# Side-chain swaps in a minibinder against a DnaA C-terminal domain protein

Target sequence: MSKEVLLKVCKIVSDEVGVTPKVLRSQSRKQQLVFGRMIFVIICRNKFNIKTNDIADYFGLTIGSIYAYLKNCSIELKHNAVFRKDYESILERINKNKALTKGVKSNQRR

Starting minibinder: MELTEEQKELVREFAESNKAEYKQYLAKGLSKEEAAQKVIKENRYDLHSAIAKKFGSTLSSDEINELYFFITDDKREFLVNEFIKL

Structure prediction before any mutation:
């Protein structure tokens, strides 16, 4: 169940960022990919309640890295309109995906 | 409204820093316009960071964000042309 969600969210994030899922999951430290991974992590953790261990295992990251992404995501959402725009676009696409929203209530704010 | 000379220099530096990626897309058969647009999209966070680094001592976060969109939307033609000149 969680692996299926991880795969689908990864596809949506990578499409929006402009890369393949393989590239998003790579070891590259390119800023575009780091920010894409942050968006992936916060959505999987906060919207889908996926365990941090499962998120970390999916990307081959430490749990400490997942917590750093969550903290940095909050900072970027506040101060970086480019990041905020990407996050909102990805979240909108996820909320429109019926396979992802089955059994999970989508609370779109007007 | 016009870009300042400092802002133009930042855009030139951004294009030069991404010259290799731009040339790779040309080699793959993209037109100059297509290659430039693709590189700009793929490096949008680097551009935003460069603006924040260069102007962050005098501009707020909101002003940095506004300048980013001024460069990438209002002055897009200038930005694209700096790649095309490479």
């Amino acid at each position: 169940m969680s692996k299926e969600v991880l795969l689908k969210v990864c596809k949506i994030v990578s499409d929006e960022v402009g890369v393949t899922p393989k590239v998003l999951r790579s070891q590259s430290r390119k800023q575009q990919l780091v920010f894409g991974r942050m968006i992936f992590v916060i959505i999987c953790r906060n919207k889908f309640n996926i365990k941090t261990n499962d998120i970390a295992d999916y990307f081959g990251l430490t749990i400490g890295s997942i917590y750093a992404y969550l903290k940095n995501c909050s900072i970027e959402l506040k101060h970086n309109a480019v990041f905020r725009k990407d996050y909102e676009s990805i979240l909108e696409r996820i909320n429109k995906n019926k396979a992802l929203t089955k059994g999970v209530k989508s609370n779109q704010r007007r | 409204m016009e870009l300042t000379e400092e802002q133009k220099e930042l855009v030139r530096e951004f294009a030069e820093s991404n010259k290799a990626e731009y040339k790779q897309y040309l080699a793959k058969g993209l037109s100059k316009e297509e290659a430039a647009q693709k590189v700009i999209k793929e490096n949008r966070y680097d551009l935003h960071s460069a603006i924040a680094k260069k102007f962050g001592s005098t501009l707020s976060s909101d002003e940095i964000n506004e300048l980013y969109f001024f460069i990438t939307d209002d002055k897009r033609e200038f930005l694209v042309n700096e790649f095309i000149k490479l």

The target is a chromosomal replication initiator DnaA C-terminal domain-containing protein from Chryseobacterium. The site joins its residues E16 to V19, K30 to F35 and H79 to D86, mostly on helices, with polar and charged groups surrounding the nonpolar F35, V82 and F83. The 86-residue binder meets it mainly through helices 2 and 3.

All structures here are computed, and every gain, loss or lack of change is an estimate rather than a measurement. Each round is compared with the working design, initially the starting minibinder.

## Round 1: R44K

R44K leaves predicted binding about the same and is not kept. Like arginine, lysine at this helix 2 position lies against target V82 and forms a salt bridge with D86. It adds contacts with target E16, V17 and Q32, but these bring no net benefit.

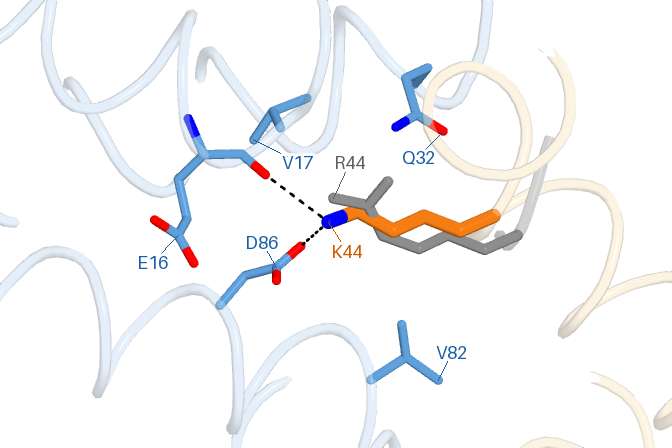
R44K near target E16, V17, Q32, V82 and D86, with the old side chain gray, the new one orange and target residues blue. Here and below, any dashes link polar atoms that lie close in one sampled model; the text counts only contacts that most of the models share.

## Round 2: H48T

H48T is predicted to weaken binding. The histidine, on helix 2, rests against target N80 and V82, whereas the threonine variant cannot be placed reliably on the target. A short, branched side chain may be unable to cover the same surface, so histidine stays.

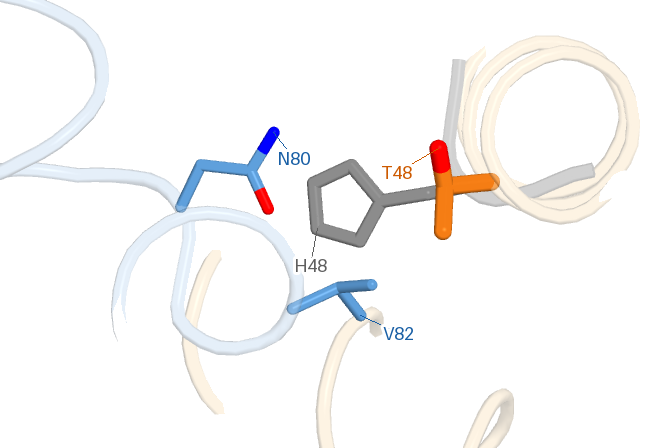
H48T beside target N80 and V82.

## Round 3: S49L

With S49L, computed binding hardly moves. The helix 2 serine hydrogen-bonds to target Q31, which leucine only grazes. That bond appears dispensable, perhaps because water can replace it, but leucine offers no advantage and is dropped.

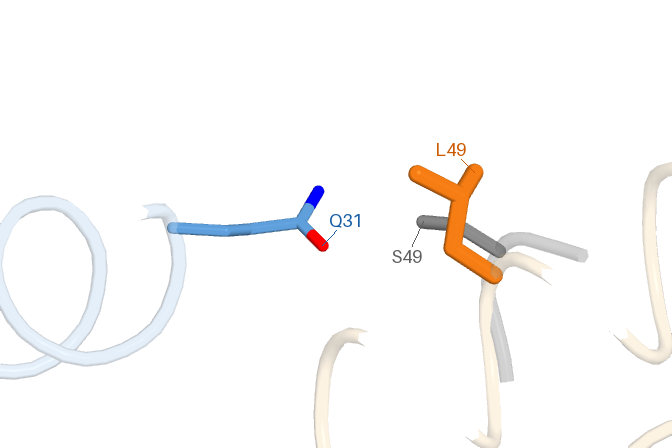
S49L beside target Q31.

## Round 4: N65G

N65G makes little difference to predicted binding and is not adopted. The asparagine, on helix 3, hydrogen-bonds to the backbone of target H79 and A81 and sits against A81. Glycine retains just a trace of contact with A81, suggesting that the starting design depends little on those bonds.

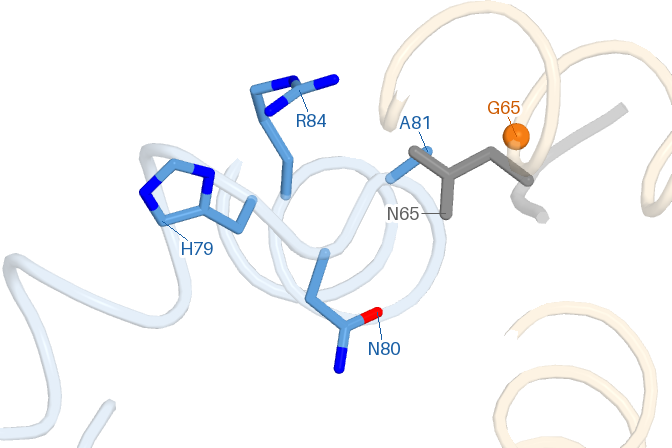
N65G with target H79, N80, A81 and R84.

## Round 5: H48K

The H48K variant is expected to be a weaker binder and is set aside. As with threonine, no dependable bound arrangement emerges. Since neither a short side chain nor a long, flexible one substitutes, histidine's flat ring may be what suits target N80 and V82.

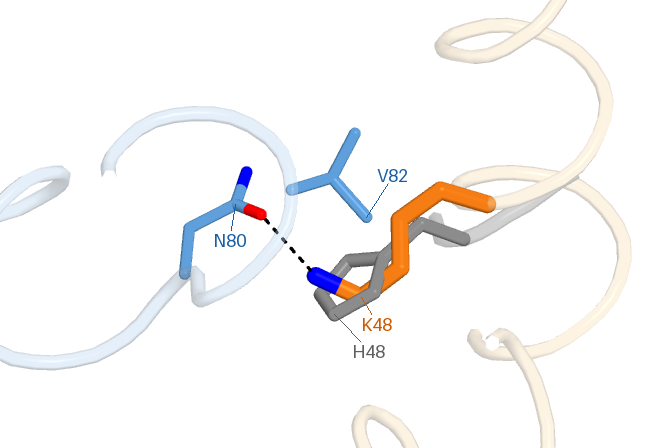
H48K beside target N80 and V82.

## Round 6: F69L

F69L sends computed binding sharply down. The phenylalanine, on helix 3, covers target A81; with leucine, the complex becomes too uncertain to describe. Nonpolar character alone seems insufficient here, and phenylalanine is retained.

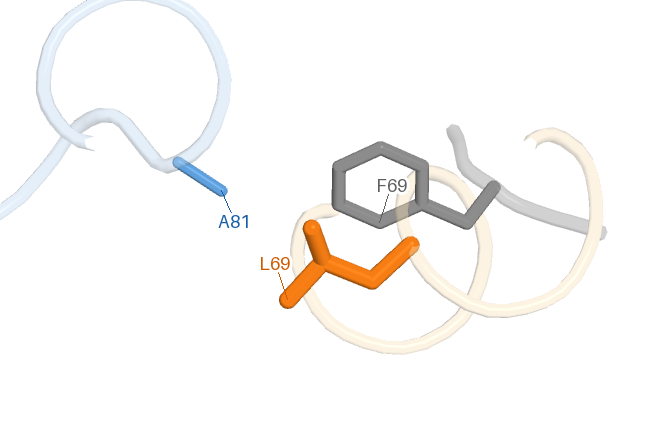
F69L beside target A81.

## Round 7: S61H

S61H is predicted to strengthen binding. Serine at this helix 3 position scarcely reaches target H79, while histidine settles against it. The larger ring probably fills a gap and buries more surface. The swap enters the working design.

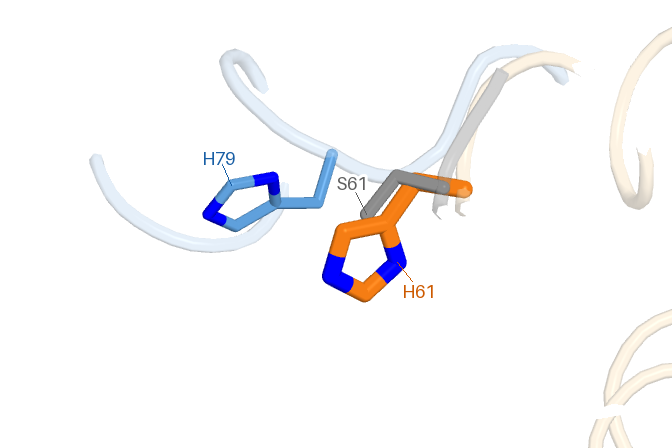
S61H beside target H79.

## Round 8: E42Q

Computed binding goes up greatly with E42Q. The helix 2 glutamate hydrogen-bonds to target Q32 through its own backbone. Glutamine also bonds to Q32 and adds a hydrogen bond to the backbone of target G18, while binder R44 gains one to the backbone of V17.

Unlike a carboxylate, an amide can donate hydrogen bonds to backbone carbonyls, and it costs less to remove from water. Either property could explain the gain. The working design now carries E42Q/S61H.

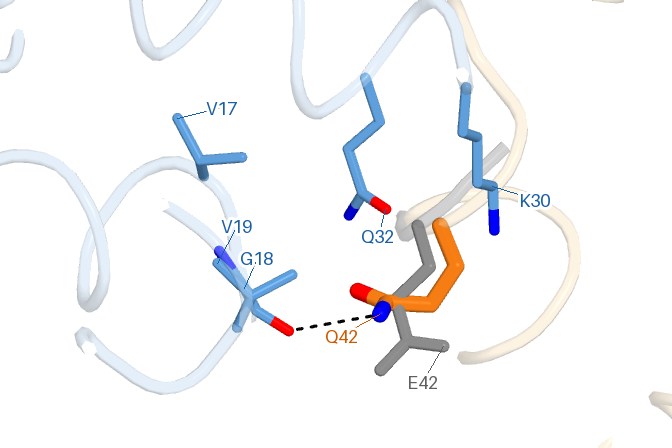
E42Q with target V17, G18, V19, K30 and Q32.

## Round 9: Y45N

The design with Y45N is predicted to bind worse and is discarded. The helix 2 tyrosine nestles among target Q32, F35, V82, F83 and D86, hydrogen-bonding to D86. Asparagine keeps that bond, touches Q31 and F35 and bonds to Q32, but leaves V82 and F83. Neighboring contacts also shift. The new polar interactions apparently cannot repay the lost nonpolar burial.

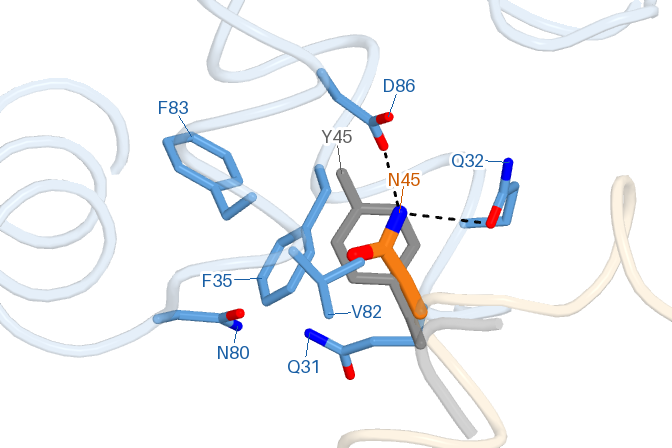
Y45N with target Q31, Q32, F35, V82, F83 and D86.

## Round 10: R44Q

R44Q is expected to make a stronger binder. Glutamine gives up arginine's salt bridge with target D86 and its bond to the V17 backbone. It instead hydrogen-bonds to Q32 and D86 and lies against Q32 and V82. Binder K41 now engages target E16, V17 and Q32, although binder Q42 loses its bond to Q32.

Because lysine brought no gain, a neutral amide bridging Q32 and D86 may suit this spot better than a positive charge. The working design becomes E42Q/R44Q/S61H.

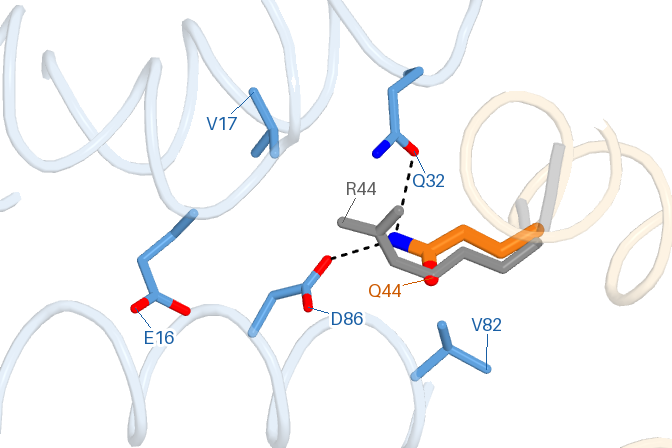
R44Q with target E16, V17, Q32, V82 and D86.

## Round 11: Y45F

Y45F lowers computed binding, so tyrosine stays. Phenylalanine preserves the ring's contacts with target Q31, Q32, F35, V82 and F83, but has no hydroxyl to bond to D86. Binder D46 also slips away from target Q31. The hydroxyl thus seems to contribute beyond what the ring provides.

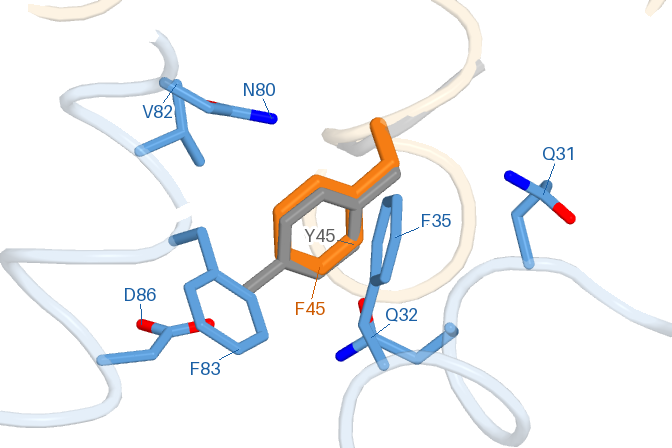
Y45F with target Q31, Q32, F35, V82, F83 and D86.

## Round 12: F69V

F69V is predicted to weaken binding severely and is rejected. Phenylalanine now spans target A81, V82 and K85, whereas valine merely brushes A81 and K85. Some contacts appear elsewhere, but binder E21 and N43 lose target K30, and binder Y45 loses its bond to D86. Together with the leucine result, this suggests that the broad ring helps seat the whole binder.

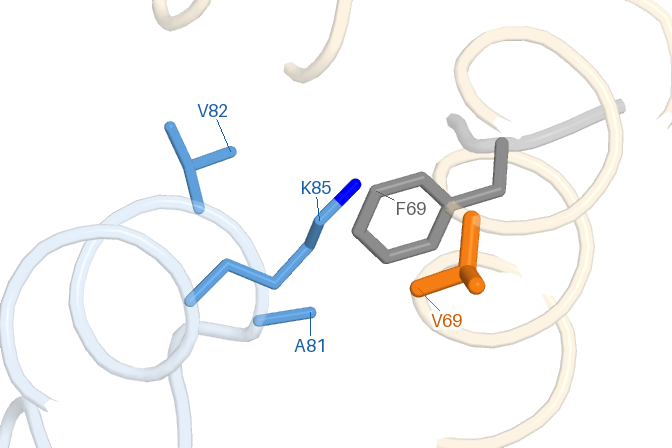
F69V beside target A81, V82 and K85.

## Round 13: K41R

Predicted binding is essentially unchanged by K41R, and lysine remains. The helix 2 lysine hydrogen-bonds to the backbone of target E16, lies along V17 and bonds to Q32 through its own backbone. Arginine keeps the E16 bond and exchanges the others for a salt bridge with target D86, apparently an even trade.

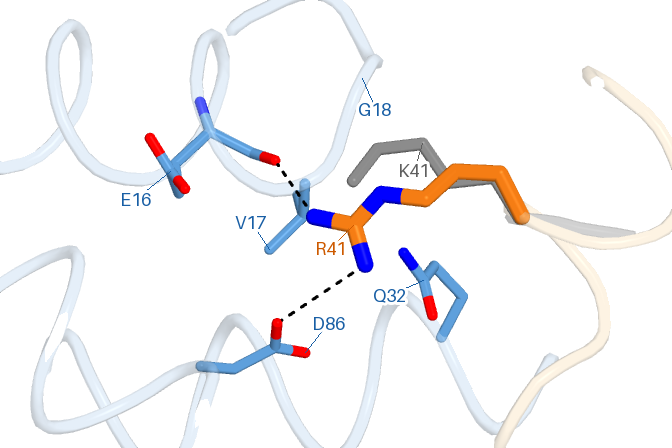
K41R with target E16, V17, Q32 and D86.

## Round 14: Q44N

The Q44N variant is predicted to bind much worse and is dropped. Asparagine has the same amide as glutamine on a chain one carbon shorter. It loses the hydrogen bonds to target Q32 and D86 and only skims those residues and V82. Binder K41 and N43 lose contacts too. Reach appears essential, consistent with the milder differences among glutamine, lysine and arginine.

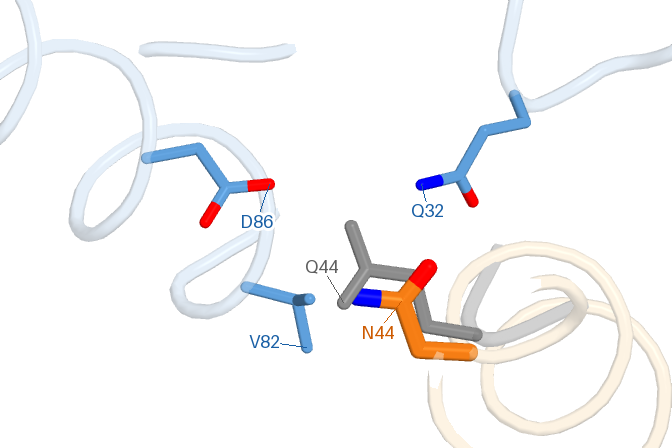
Q44N with target Q32, V82 and D86.

## Round 15: Y45W

With Y45W, computed binding falls steeply, and the swap is not kept. Tyrosine's well-defined seat gives way to an uncertain placement of the binder. Tryptophan may be too wide for the space around target F35, V82 and F83, though there are no reliable contacts to confirm this.

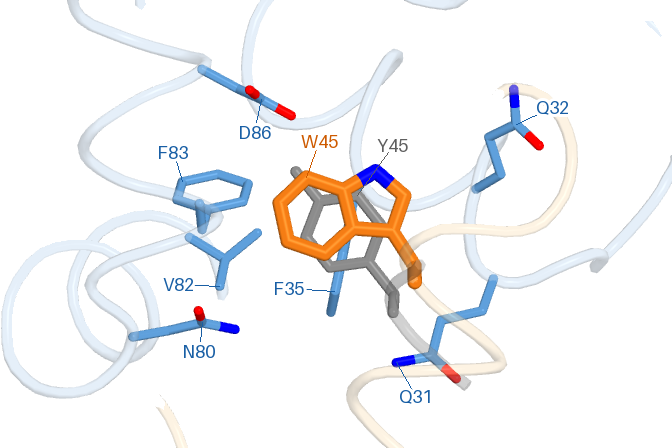
Y45W with target Q31, Q32, F35, V82, F83 and D86.

## Round 16: Y45N

Y45N, now in a design containing R44Q, is expected to give a far weaker binder and is again discarded. Unlike in round 9, no trustworthy complex is obtained. Binder R44, which then gained contact with target Q32, may have cushioned the loss of the ring.

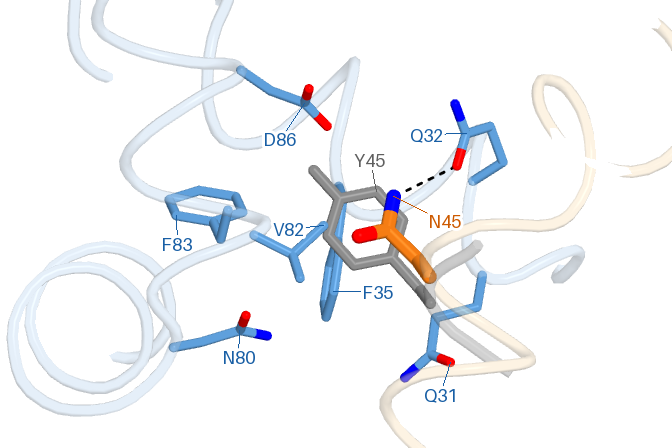
Y45N with target Q31, Q32, F35, V82, F83 and D86.

## Round 17: K41A

K41A is predicted to weaken binding greatly, so lysine is kept. Alanine reaches neither target E16 nor V17 and hardly meets Q32. Binder N43 also loses its bond to target K30, and binder Q44 fits less closely against Q32. Since arginine is tolerated, the likely requirement is a long, positively charged side chain that reaches the E16 backbone.

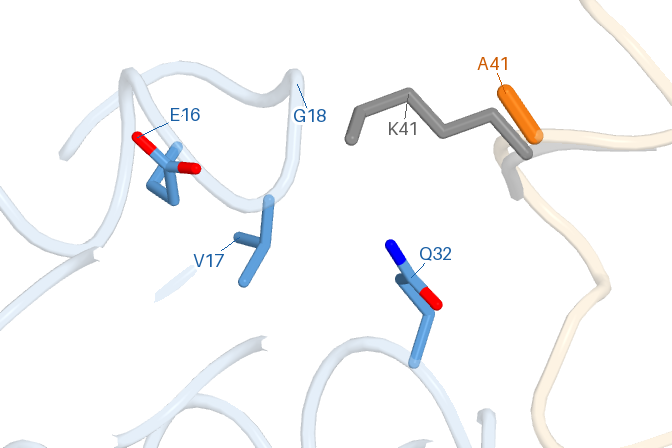
K41A with target E16, V17, G18 and Q32.

## Round 18: Y45H

Computed binding goes down substantially with Y45H, which is rejected. Histidine touches the same target residues as tyrosine, keeps the D86 hydrogen bond and adds one from its backbone to Q32, so its own contacts do not explain the drop. Binder K41 does lose target V17, and binder Q44 loses Q32. The smaller, more polar ring may support these neighbors poorly.

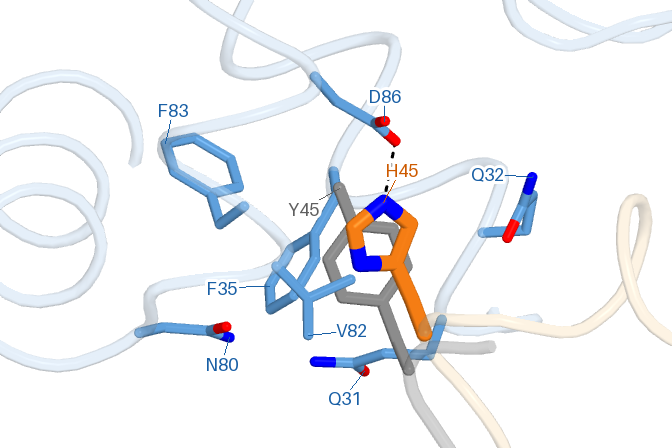
Y45H with target Q31, Q32, F35, V82, F83 and D86.

## Round 19: N65I

The N65I design is predicted to bind far worse and is not retained. Isoleucine still touches target A81 but cannot make asparagine's bonds to the H79 and A81 backbone. Binder H61 and D73 gain polar contacts, while binder Q44, D46 and H48 lose contact with target V82, Q31 and N80, respectively. Glycine was tolerated, albeit in the starting design, so branched nonpolar bulk may matter more than the missing bonds.

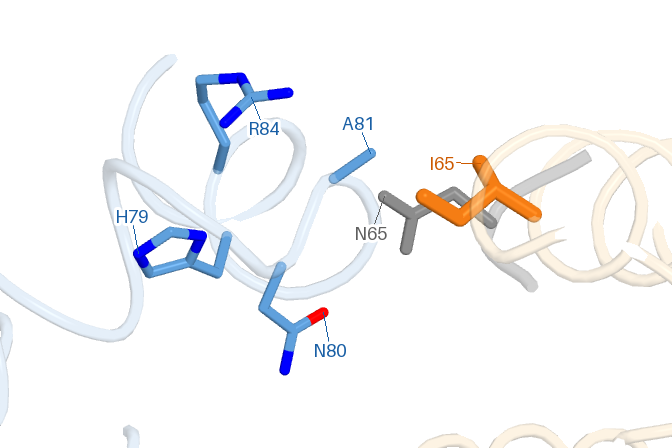
N65I with target H79, N80, A81 and R84.

## What the target favors

The best design overall carries E42Q/R44Q/S61H. It has a confidently modelled interface and is predicted to bind much better than the start.

Final sequence: MELTEEQKELVREFAESNKAEYKQYLAKGLSKEEAAQKVIKQNQYDLHSAIAKKFGSTLSHDEINELYFFITDDKREFLVNEFIKL

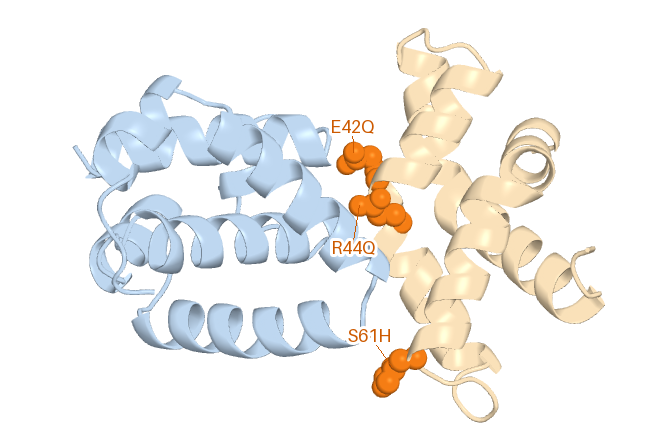
The final complex, with the target pale blue, the binder pale orange and side chains that differ from the start as orange spheres.

The predictions favor an interface built on two aromatic binder residues. Y45 fits against target F35, V82 and F83 while offering its hydroxyl to D86, and F69 covers target A81, V82 and K85. Histidines at binder positions 48 and 61 supply further rings, against target N80 and V82 and against H79, respectively.

On binder helix 2, the predictions favor glutamine at 42 for the target backbone around G18, glutamine at 44 to bridge target Q32 and D86, and lysine or arginine at 41 to reach the E16 backbone. Binder position 49 tolerates serine or leucine, and 65 appears to want asparagine or something small.

They disfavor a negative charge at binder position 42, shortened side chains at 41 or 44, threonine or lysine at 48, aliphatic replacements at 69, isoleucine at 65, and every tested departure from tyrosine at 45.